Designing an antibody Fv against a Phascolarctobacterium DUF1659 domain-containing protein

Target sequence: MAAAKTVLSQTMSINVEDGFDGEGTAQTKAHTYSGIKKDAGADELVKAGTALGSLMENEVVNIVVTEKAEVAEGE

Starting Fv: VH: QVQLVQSGAEVKKPGASVKVSCKASGYTSNILSINWVRQAPGQGLEWIGWIDLYVDIAKYNEKFKGRVTMTRDTSISTAYMELSRLRSDDTAVYYCATKLYIGRRARFYWGQGTLVTVSS VL: DIQMTQSPSSLSASVGDRVTITCKASQNTYRRVAWFQQKPGKAPKALIYSVSLLHSGVPSRFSGSGSGTDFTLTISSLQPEDFATYYCQQHLNKRMTFGQGTKLEIK

In silico complex, binder last:
Amino acid sequence: MAAAKTVLSQTMSINVEDGFDGEGTAQTKAHTYSGIKKDAGADELVKAGTALGSLMENEVVNIVVTEKAEVAEGE
Amino acid sequence: QVQLVQSGAEVKKPGASVKVSCKASGYTSNILSINWVRQAPGQGLEWIGWIDLYVDIAKYNEKFKGRVTMTRDTSISTAYMELSRLRSDDTAVYYCATKLYIGRRARFYWGQGTLVTVSS
Amino acid sequence: DIQMTQSPSSLSASVGDRVTITCKASQNTYRRVAWFQQKPGKAPKALIYSVSLLHSGVPSRFSGSGSGTDFTLTISSLQPEDFATYYCQQHLNKRMTFGQGTKLEIK
Repeated sequence: MAAAKTVLSQTMSINVEDGFDGEGTAQTKAHTYSGIKKDAGADELVKAGTALGSLMENEVVNIVVTEKAEVAEGE
Repeated sequence: QVQLVQSGAEVKKPGASVKVSCKASGYTSNILSINWVRQAPGQGLEWIGWIDLYVDIAKYNEKFKGRVTMTRDTSISTAYMELSRLRSDDTAVYYCATKLYIGRRARFYWGQGTLVTVSS
Repeated sequence: DIQMTQSPSSLSASVGDRVTITCKASQNTYRRVAWFQQKPGKAPKALIYSVSLLHSGVPSRFSGSGSGTDFTLTISSLQPEDFATYYCQQHLNKRMTFGQGTKLEIK
């Protein structure tokens, strides 16, 4: 039986600029959205993230997706 | 490194339209939006508008509302700005520009500029 | 829109001088202020962002400061290559407004 990876959930964090440290590195505040479709691809995620980011006062630094997955031997 | 390369200079008559392109290369997936800015000869910088590259959202300077349309084609990493009903005072260098973060440090990139000359 | 009023419109200075250019915003910019240098025939180049942060590759003789709606670009010891026009810029809420520009001429 081959091993399989099953996505259980995805969350998307829109990290907006929240000041800078003494070396000029952006500090971020995350706006995190759970319940993202498990099979959402990168294009869909960027579209959703930039749409939400366009409504935010602070400039978007990046969009980070966290995928939780189960790895197990397949049936 | 990100690079913005614009289409070549254009000469137009009053009443015509012009469409300027801005092609990105390098870390293009980090580019979320494009600003368009112009500069008339001997004058300062004037913001035209901002377009998101992934959703159909744009913001325009009210001065150009009704005459400017910004579009994009993400498959070729290119943004466009079209200005219609040209007048002689639209003669300017048109720039595309973007701000993005690499390693959480801000980076600013400008295209080389596109001269649009509007003359009778 | 937020107006950015920049002064002086031009100035002449000698190599080694300390030069100060000011910019006043018509309302709070929430520190979304940048400074750009532009040489003739070239696209603008970022110097300072977020009021006081030095952009990569910019010499340390350039500095920015600001309090409230008043912002300052300082060149601590003017060099011949600093002949250029300087612009302040605000970029709150995805909209930009530029100052009128300051033409710096080297004596």

The site spans a helix (Val46 to Ser54), a stretch of strands and turn (Glu17 to Thr28), and an acidic loop leading into another strand (Met56 to Ile63). Initially, CDR-H1 and CDR-H2 meet the helix, while CDR-H3 and the light chain gather around Phe20 and reach the acidic loop.

Binder residues carry H: or L: for the heavy or light chain, and target residues have no prefix. Numbering is sequential along each chain. All structures and binding effects here are computed, not measured.

1. What does L:Y30F in CDR-L1 do? Prediction: Computed binding is essentially unchanged. Neither ring keeps a contact with the target, so the missing hydroxyl probably matters little. The starting design remains the running best.

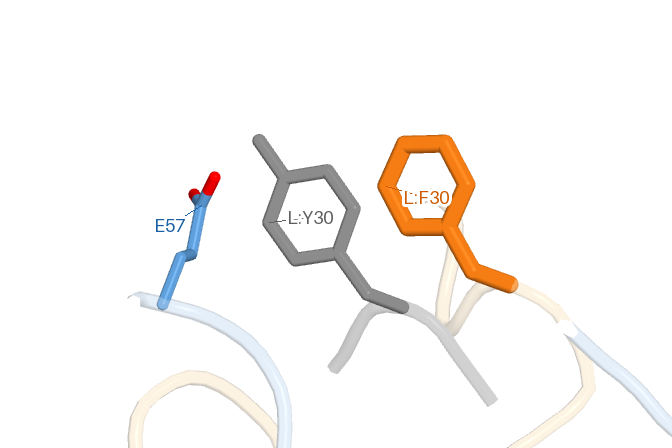
L:Y30F with target Glu57, showing the old side chain in gray, the new one in orange and the target residue in blue. In every panel, a dashed line is a polar contact in that particular model; the description keeps to bonds found in a majority of the models.

2. How does L:N93L in CDR-L3 fare? Prediction: It is expected neither to help nor to hurt, and is not kept. Leucine rests against Glu57, which asparagine only grazes. H:Asp52 gains a hydrogen bond to Ser54, and H:Tyr101 shifts its own from Glu59 to Glu17.

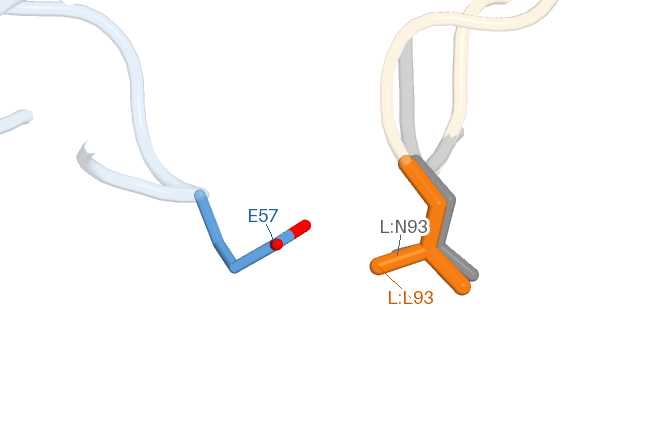
L:N93L with target Glu57, the old binder overlaid on the new pose.

3. What follows from H:I57P, H:Y101R and L:L53P together? Prediction: Predicted binding is weaker, and the swaps are dropped. In the running best, H:Tyr101 lies against Phe20, Ala26 and Val61, L:Leu53 covers Phe20 and Gly24, and H:Ile57 brushes Ser54. The variant cannot be placed reliably. Losing the aromatic ring or constraining the loops with proline could each be responsible.

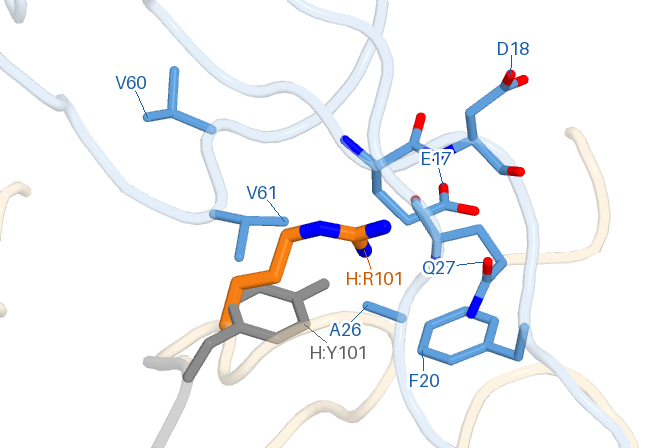
H:Y101R overlaid on the earlier pose, with target residues including Phe20, Ala26 and Val61.

4. Does H:V55G in CDR-H2 change binding? Prediction: Computed binding holds level, so valine stays. Glycine gives up the packing on Ala51. Perhaps in compensation, H:Trp50 and H:Ile57 settle against Ser54, and L:Lys94 hydrogen bonds to the Gly53 backbone.

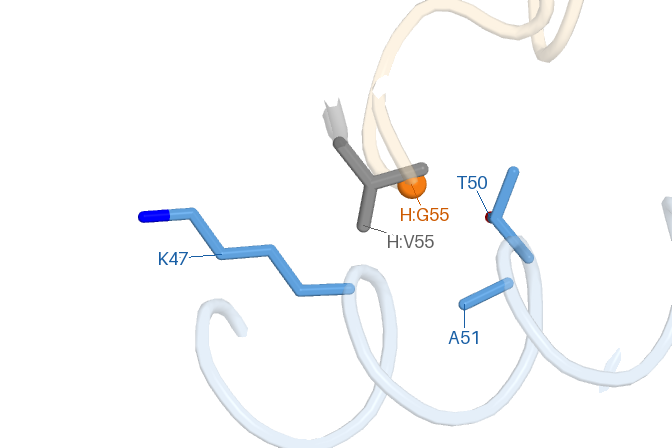
H:V55G with target Lys47, Thr50 and Ala51.

5. What about L:L53Y with L:N93K? Prediction: The pair is computed to be neutral and is left out. Tyrosine trades leucine's Phe20 contact for Glu23, and lysine forms a salt bridge with Glu57. CDR-H1 packing passes from H:Leu32 to H:Asn30 and H:Ile31, while H:Tyr101 loses its hydrogen bond to Glu59. Gains and losses may cancel.

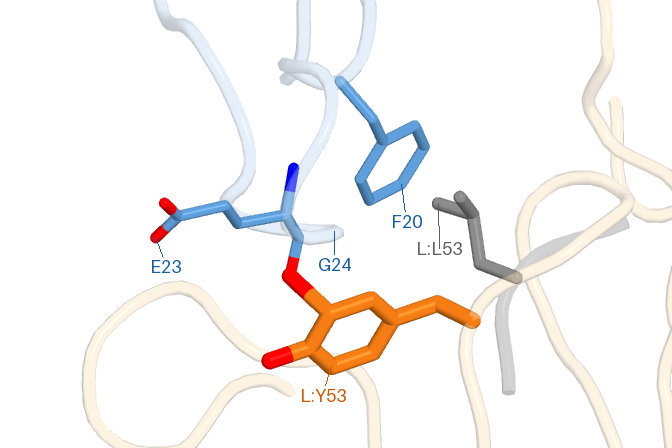
L:L53Y with target Phe20, Glu23 and Gly24.

6. How do H:R104N and H:R105Y in CDR-H3 compare? Prediction: Predicted binding is similar, and both arginines stay. H:Asn104 loses the Thr25 and Thr28 contacts but keeps the backbone-to-backbone hydrogen bond with Ala26, which needs no particular side chain. H:Tyr105 hydrogen bonds to Thr25 instead of the Glu23 backbone.

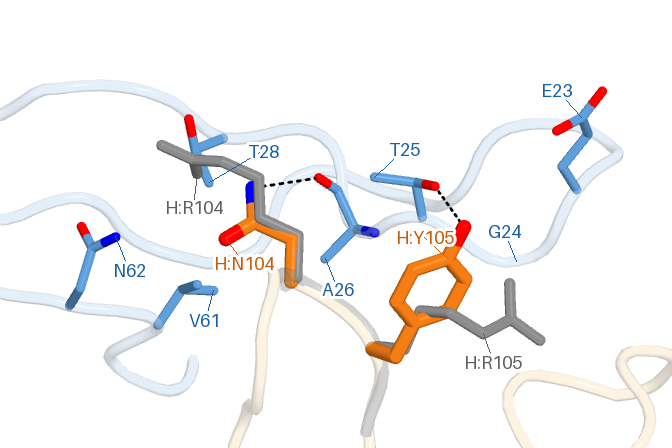
H:R104N and H:R105Y with target residues including Glu23, Thr25, Ala26 and Thr28.

7. What does H:R105L do alone? Prediction: Computed binding hardly moves, and the swap is set aside. Leucine lies along Gly24 and Thr25 without arginine's hydrogen bond to the Glu23 backbone, suggesting that this bond and the charge are dispensable.

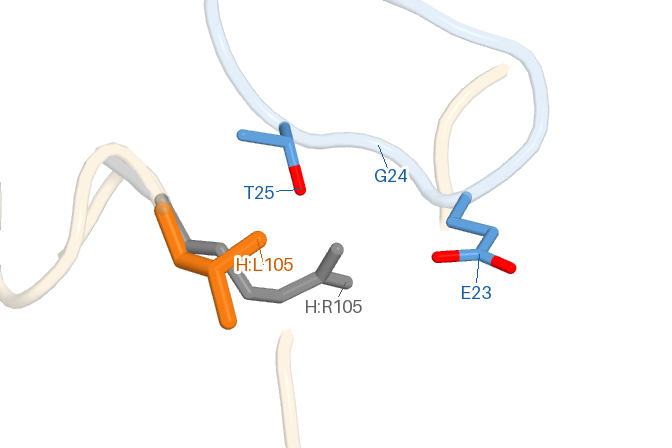
H:R105L with target Glu23, Gly24 and Thr25.

8. What happens with H:Y54L and L:R32N? Prediction: The variant is expected to be a weaker binder and is discarded. The swaps remove a ring lying on Val46 and Thr50, and an arginine that pairs with Glu17 and hydrogen bonds to Asn58. With no dependable pose, the new contacts are unknown, and neither swap can be singled out.

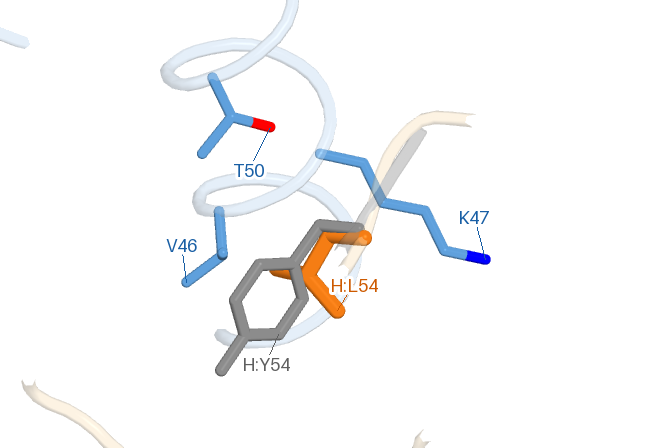
H:Y54L overlaid on the earlier pose, with target Val46, Lys47 and Thr50.

9. How does the set H:L32E, H:R104H and H:R105I fare? Prediction: Computed binding goes down, leaving the running best unchanged. Beforehand, H:Leu32 sits against Thr50 and Val60, and the arginines line the stretch from Glu23 to Thr28. A carboxylate may be costly in leucine's fairly nonpolar spot, but the variant's placement is uncertain and the other swaps may contribute.

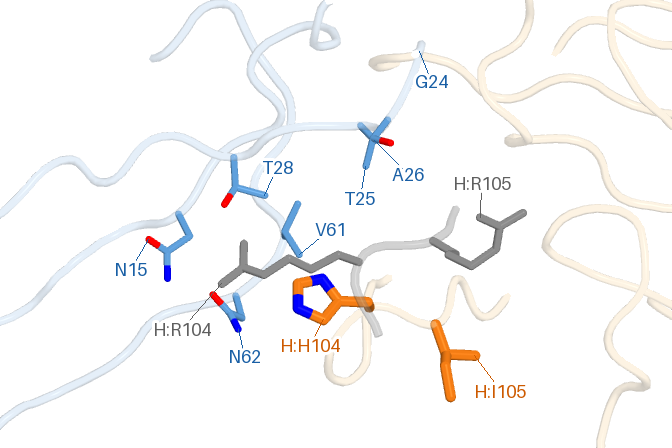
H:R104H and H:R105I with target residues including Gly24, Thr25, Ala26 and Thr28.

10. What comes of H:I57V, H:G103M and H:R104E? Prediction: Expected binding is about the same, and none is retained. H:Val57 only skims Ser54, as isoleucine does, and position H:103 makes no lasting contact either way. H:Glu104 loses the Thr25 and Thr28 contacts, yet the backbone bond to Ala26 survives the charge reversal.

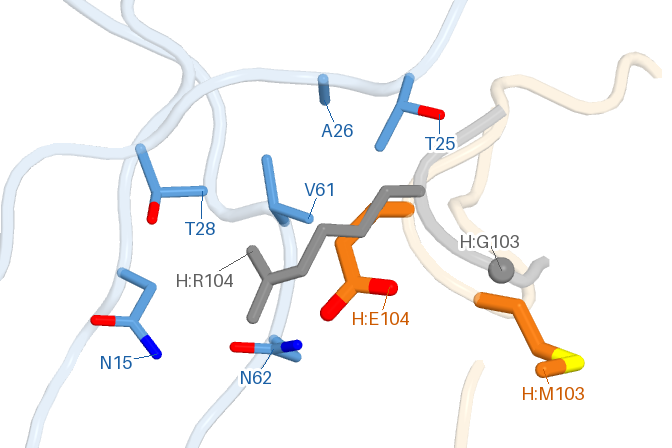
H:R104E and H:G103M with target residues including Thr25, Ala26 and Thr28.

11. What does H:S33K in CDR-H1 do? Prediction: Predicted binding is stronger, and this becomes the running best. Serine has no stable target contact, whereas the longer, positive lysine forms a salt bridge with Glu59, the likely source of the gain. Packing also shifts: H:Asn30 meets Val46, H:Tyr101 meets Val60 and H:Ala106 meets Phe20, while H:Leu32 leaves Thr50 and Val60 and H:Lys99 stops leaning on Glu59.

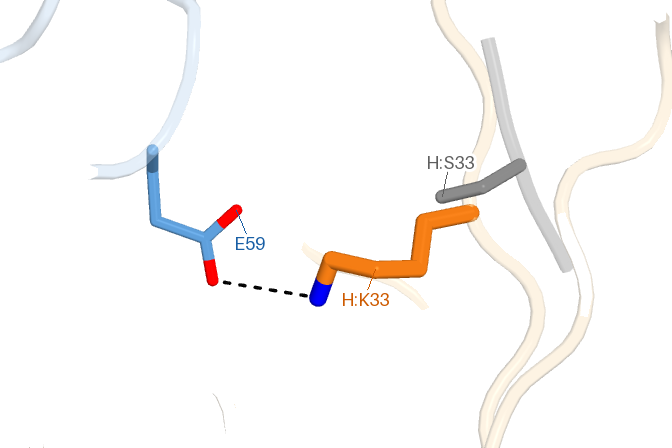
H:S33K with target Glu59.

12. What about H:R104Y with L:Y30K? Prediction: The pair is computed to be favorable and is carried forward. H:Tyr104 keeps the Ala26 backbone bond, exchanges packing on Thr25 for Thr28 and Val61, and hydrogen bonds to Asn62. A ring with a polar tip seems suited to this mixed surface. Neither residue at L:30 holds a contact, although that swap's share is not isolated.

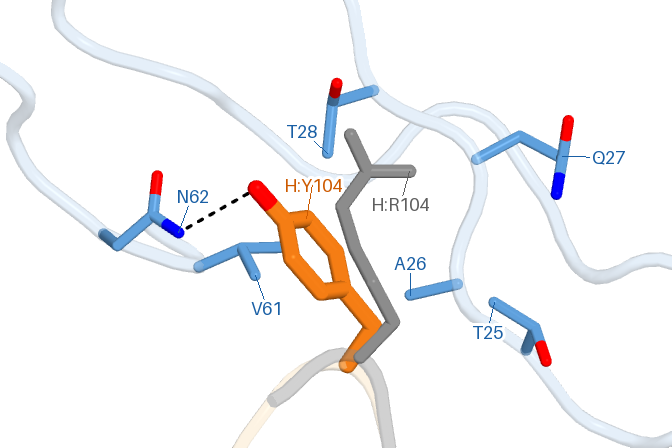
H:R104Y with target residues including Ala26, Thr28, Val61 and Asn62.

13. How do H:N30L, H:D52Y and L:R32Y act together? Prediction: Computed binding goes up, and all three enter the running best. H:Leu30 keeps the Val46 contact with a nonpolar side chain, and H:Tyr52 presses on Thr50, which aspartate scarcely reaches. L:Tyr32 gives up arginine's Glu17 salt bridge and hydrogen bonds to Glu57 and Asn58. Elsewhere, L:Lys30 pairs with Glu57, H:Val55 meets Lys47 and H:Ile57 meets Ala51, while H:Ile31 leaves Asn62 and Ile63 and H:Tyr101 leaves Phe20. Fuller coverage of the helix may underlie the shared gain.

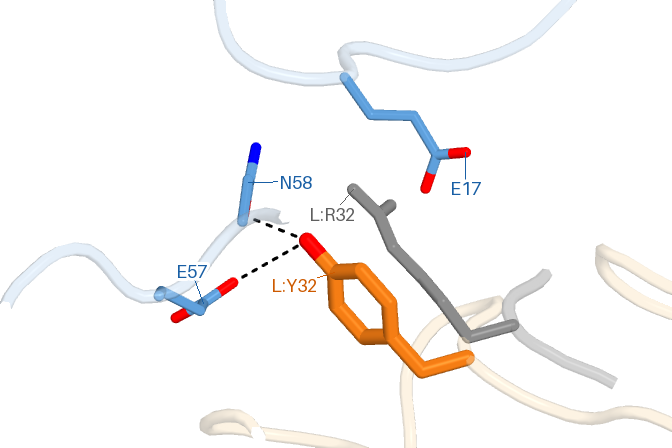
L:R32Y with target Glu17, Glu57 and Asn58.

14. What follows from H:V55Q and H:I57W in CDR-H2? Prediction: They are expected to hurt and are dropped. Glutamine keeps Thr50 but loses Lys47, and tryptophan covers Ala51, Ser54 and Leu55 in place of Thr50 and Ala51. H:Tyr101 also loses its packing on Glu59, and L:Lys94 its hydrogen bond to the Asn58 backbone. Extra bulk here may disturb the fit at the acidic loop.

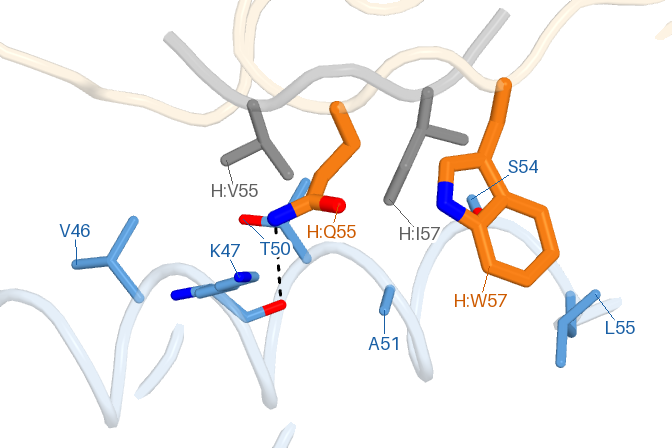
H:V55Q and H:I57W with target residues including Lys47, Thr50, Ala51 and Ser54.

15. Do H:A106K and L:Y32L change binding? Prediction: Predicted binding stays level, so neither is adopted. Lysine trades alanine's Phe20 contact for a Glu17 salt bridge, but H:Lys99 loses its own bridge to Glu17, so one lysine may simply replace another. Leucine lacks tyrosine's hydrogen bonds to Glu57 and Asn58, and the contacts do not explain why this costs so little.

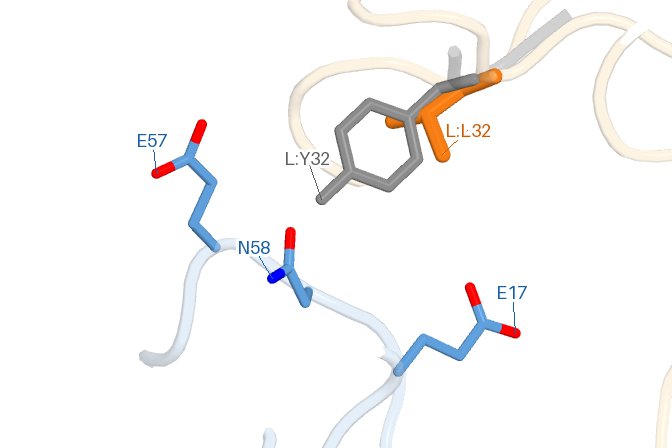
L:Y32L with target Glu17, Glu57 and Asn58.

16. What happens with H:Y54F and L:M96W? Prediction: The variant is expected to be a stronger binder and becomes the running best. H:Phe54 just brushes Lys47, where tyrosine has no persistent contact, and neither residue at L:96 engages the target. These contacts leave the gain unexplained. It may be indirect, since H:Ile31 returns to Asn62 and Ile63, and L:Tyr32 settles against Glu17.

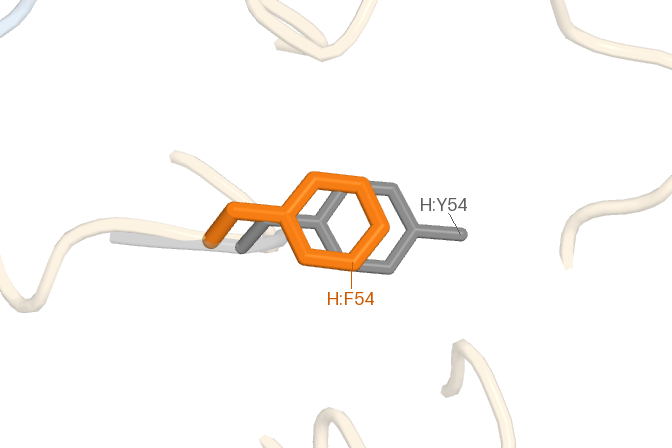
H:Y54F, with no target residue near enough to draw.

The overall best is the design from trial 16, with far stronger predicted binding than the start. It carries H:N30L, H:S33K, H:D52Y, H:Y54F, H:R104Y, L:Y30K, L:R32Y and L:M96W, and its interface is modelled with confidence.

Final Fv: VH: QVQLVQSGAEVKKPGASVKVSCKASGYTSLILKINWVRQAPGQGLEWIGWIYLFVDIAKYNEKFKGRVTMTRDTSISTAYMELSRLRSDDTAVYYCATKLYIGYRARFYWGQGTLVTVSS VL: DIQMTQSPSSLSASVGDRVTITCKASQNTKRYVAWFQQKPGKAPKALIYSVSLLHSGVPSRFSGSGSGTDFTLTISSLQPEDFATYYCQQHLNKRWTFGQGTKLEIK

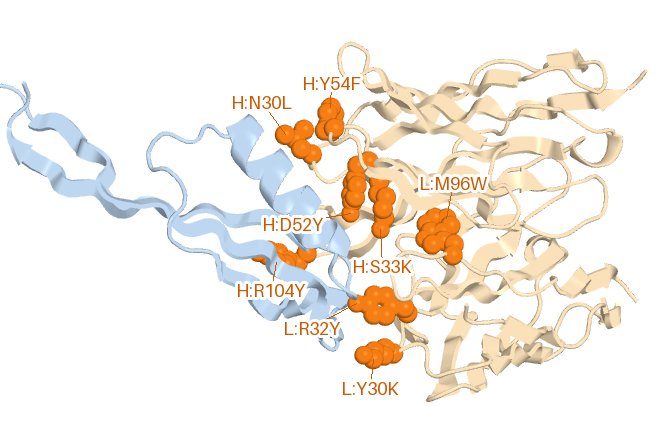
The whole final complex, with the target pale blue, the binder pale orange and side chains that differ from the start as orange spheres.

What does this target want from a binder? The predictions favor lysines that reach its glutamates: H:Lys33 at Glu59, H:Lys99 at Glu17 and L:Lys30 at Glu57. Only H:Lys33 is supported by a single swap, and other new salt bridges, from L:93 or H:106, bring no computed gain in the combinations tried.

They also favor nonpolar and aromatic cover on the helix from H:Leu30, H:Tyr52, H:Val55 and H:Ile57. Tyrosines at H:101, H:104 and L:32 combine packing with hydrogen bonds on the strands and loop. H:Ile31 lies on Val60, Asn62 and Ile63, L:Lys94 bonds to the backbone around Met56, and H:Ala106, L:Tyr49, L:Ser50 and L:Leu53 surround Phe20. Position H:105 tolerates leucine or tyrosine.

The predictions disfavor the sets containing prolines at H:57 and L:53 with arginine at H:101, glutamate at H:32, leucine at H:54 with asparagine at L:32, and larger side chains at H:55 and H:57. Each warning rests on combined swaps, so the individual culprits remain uncertain.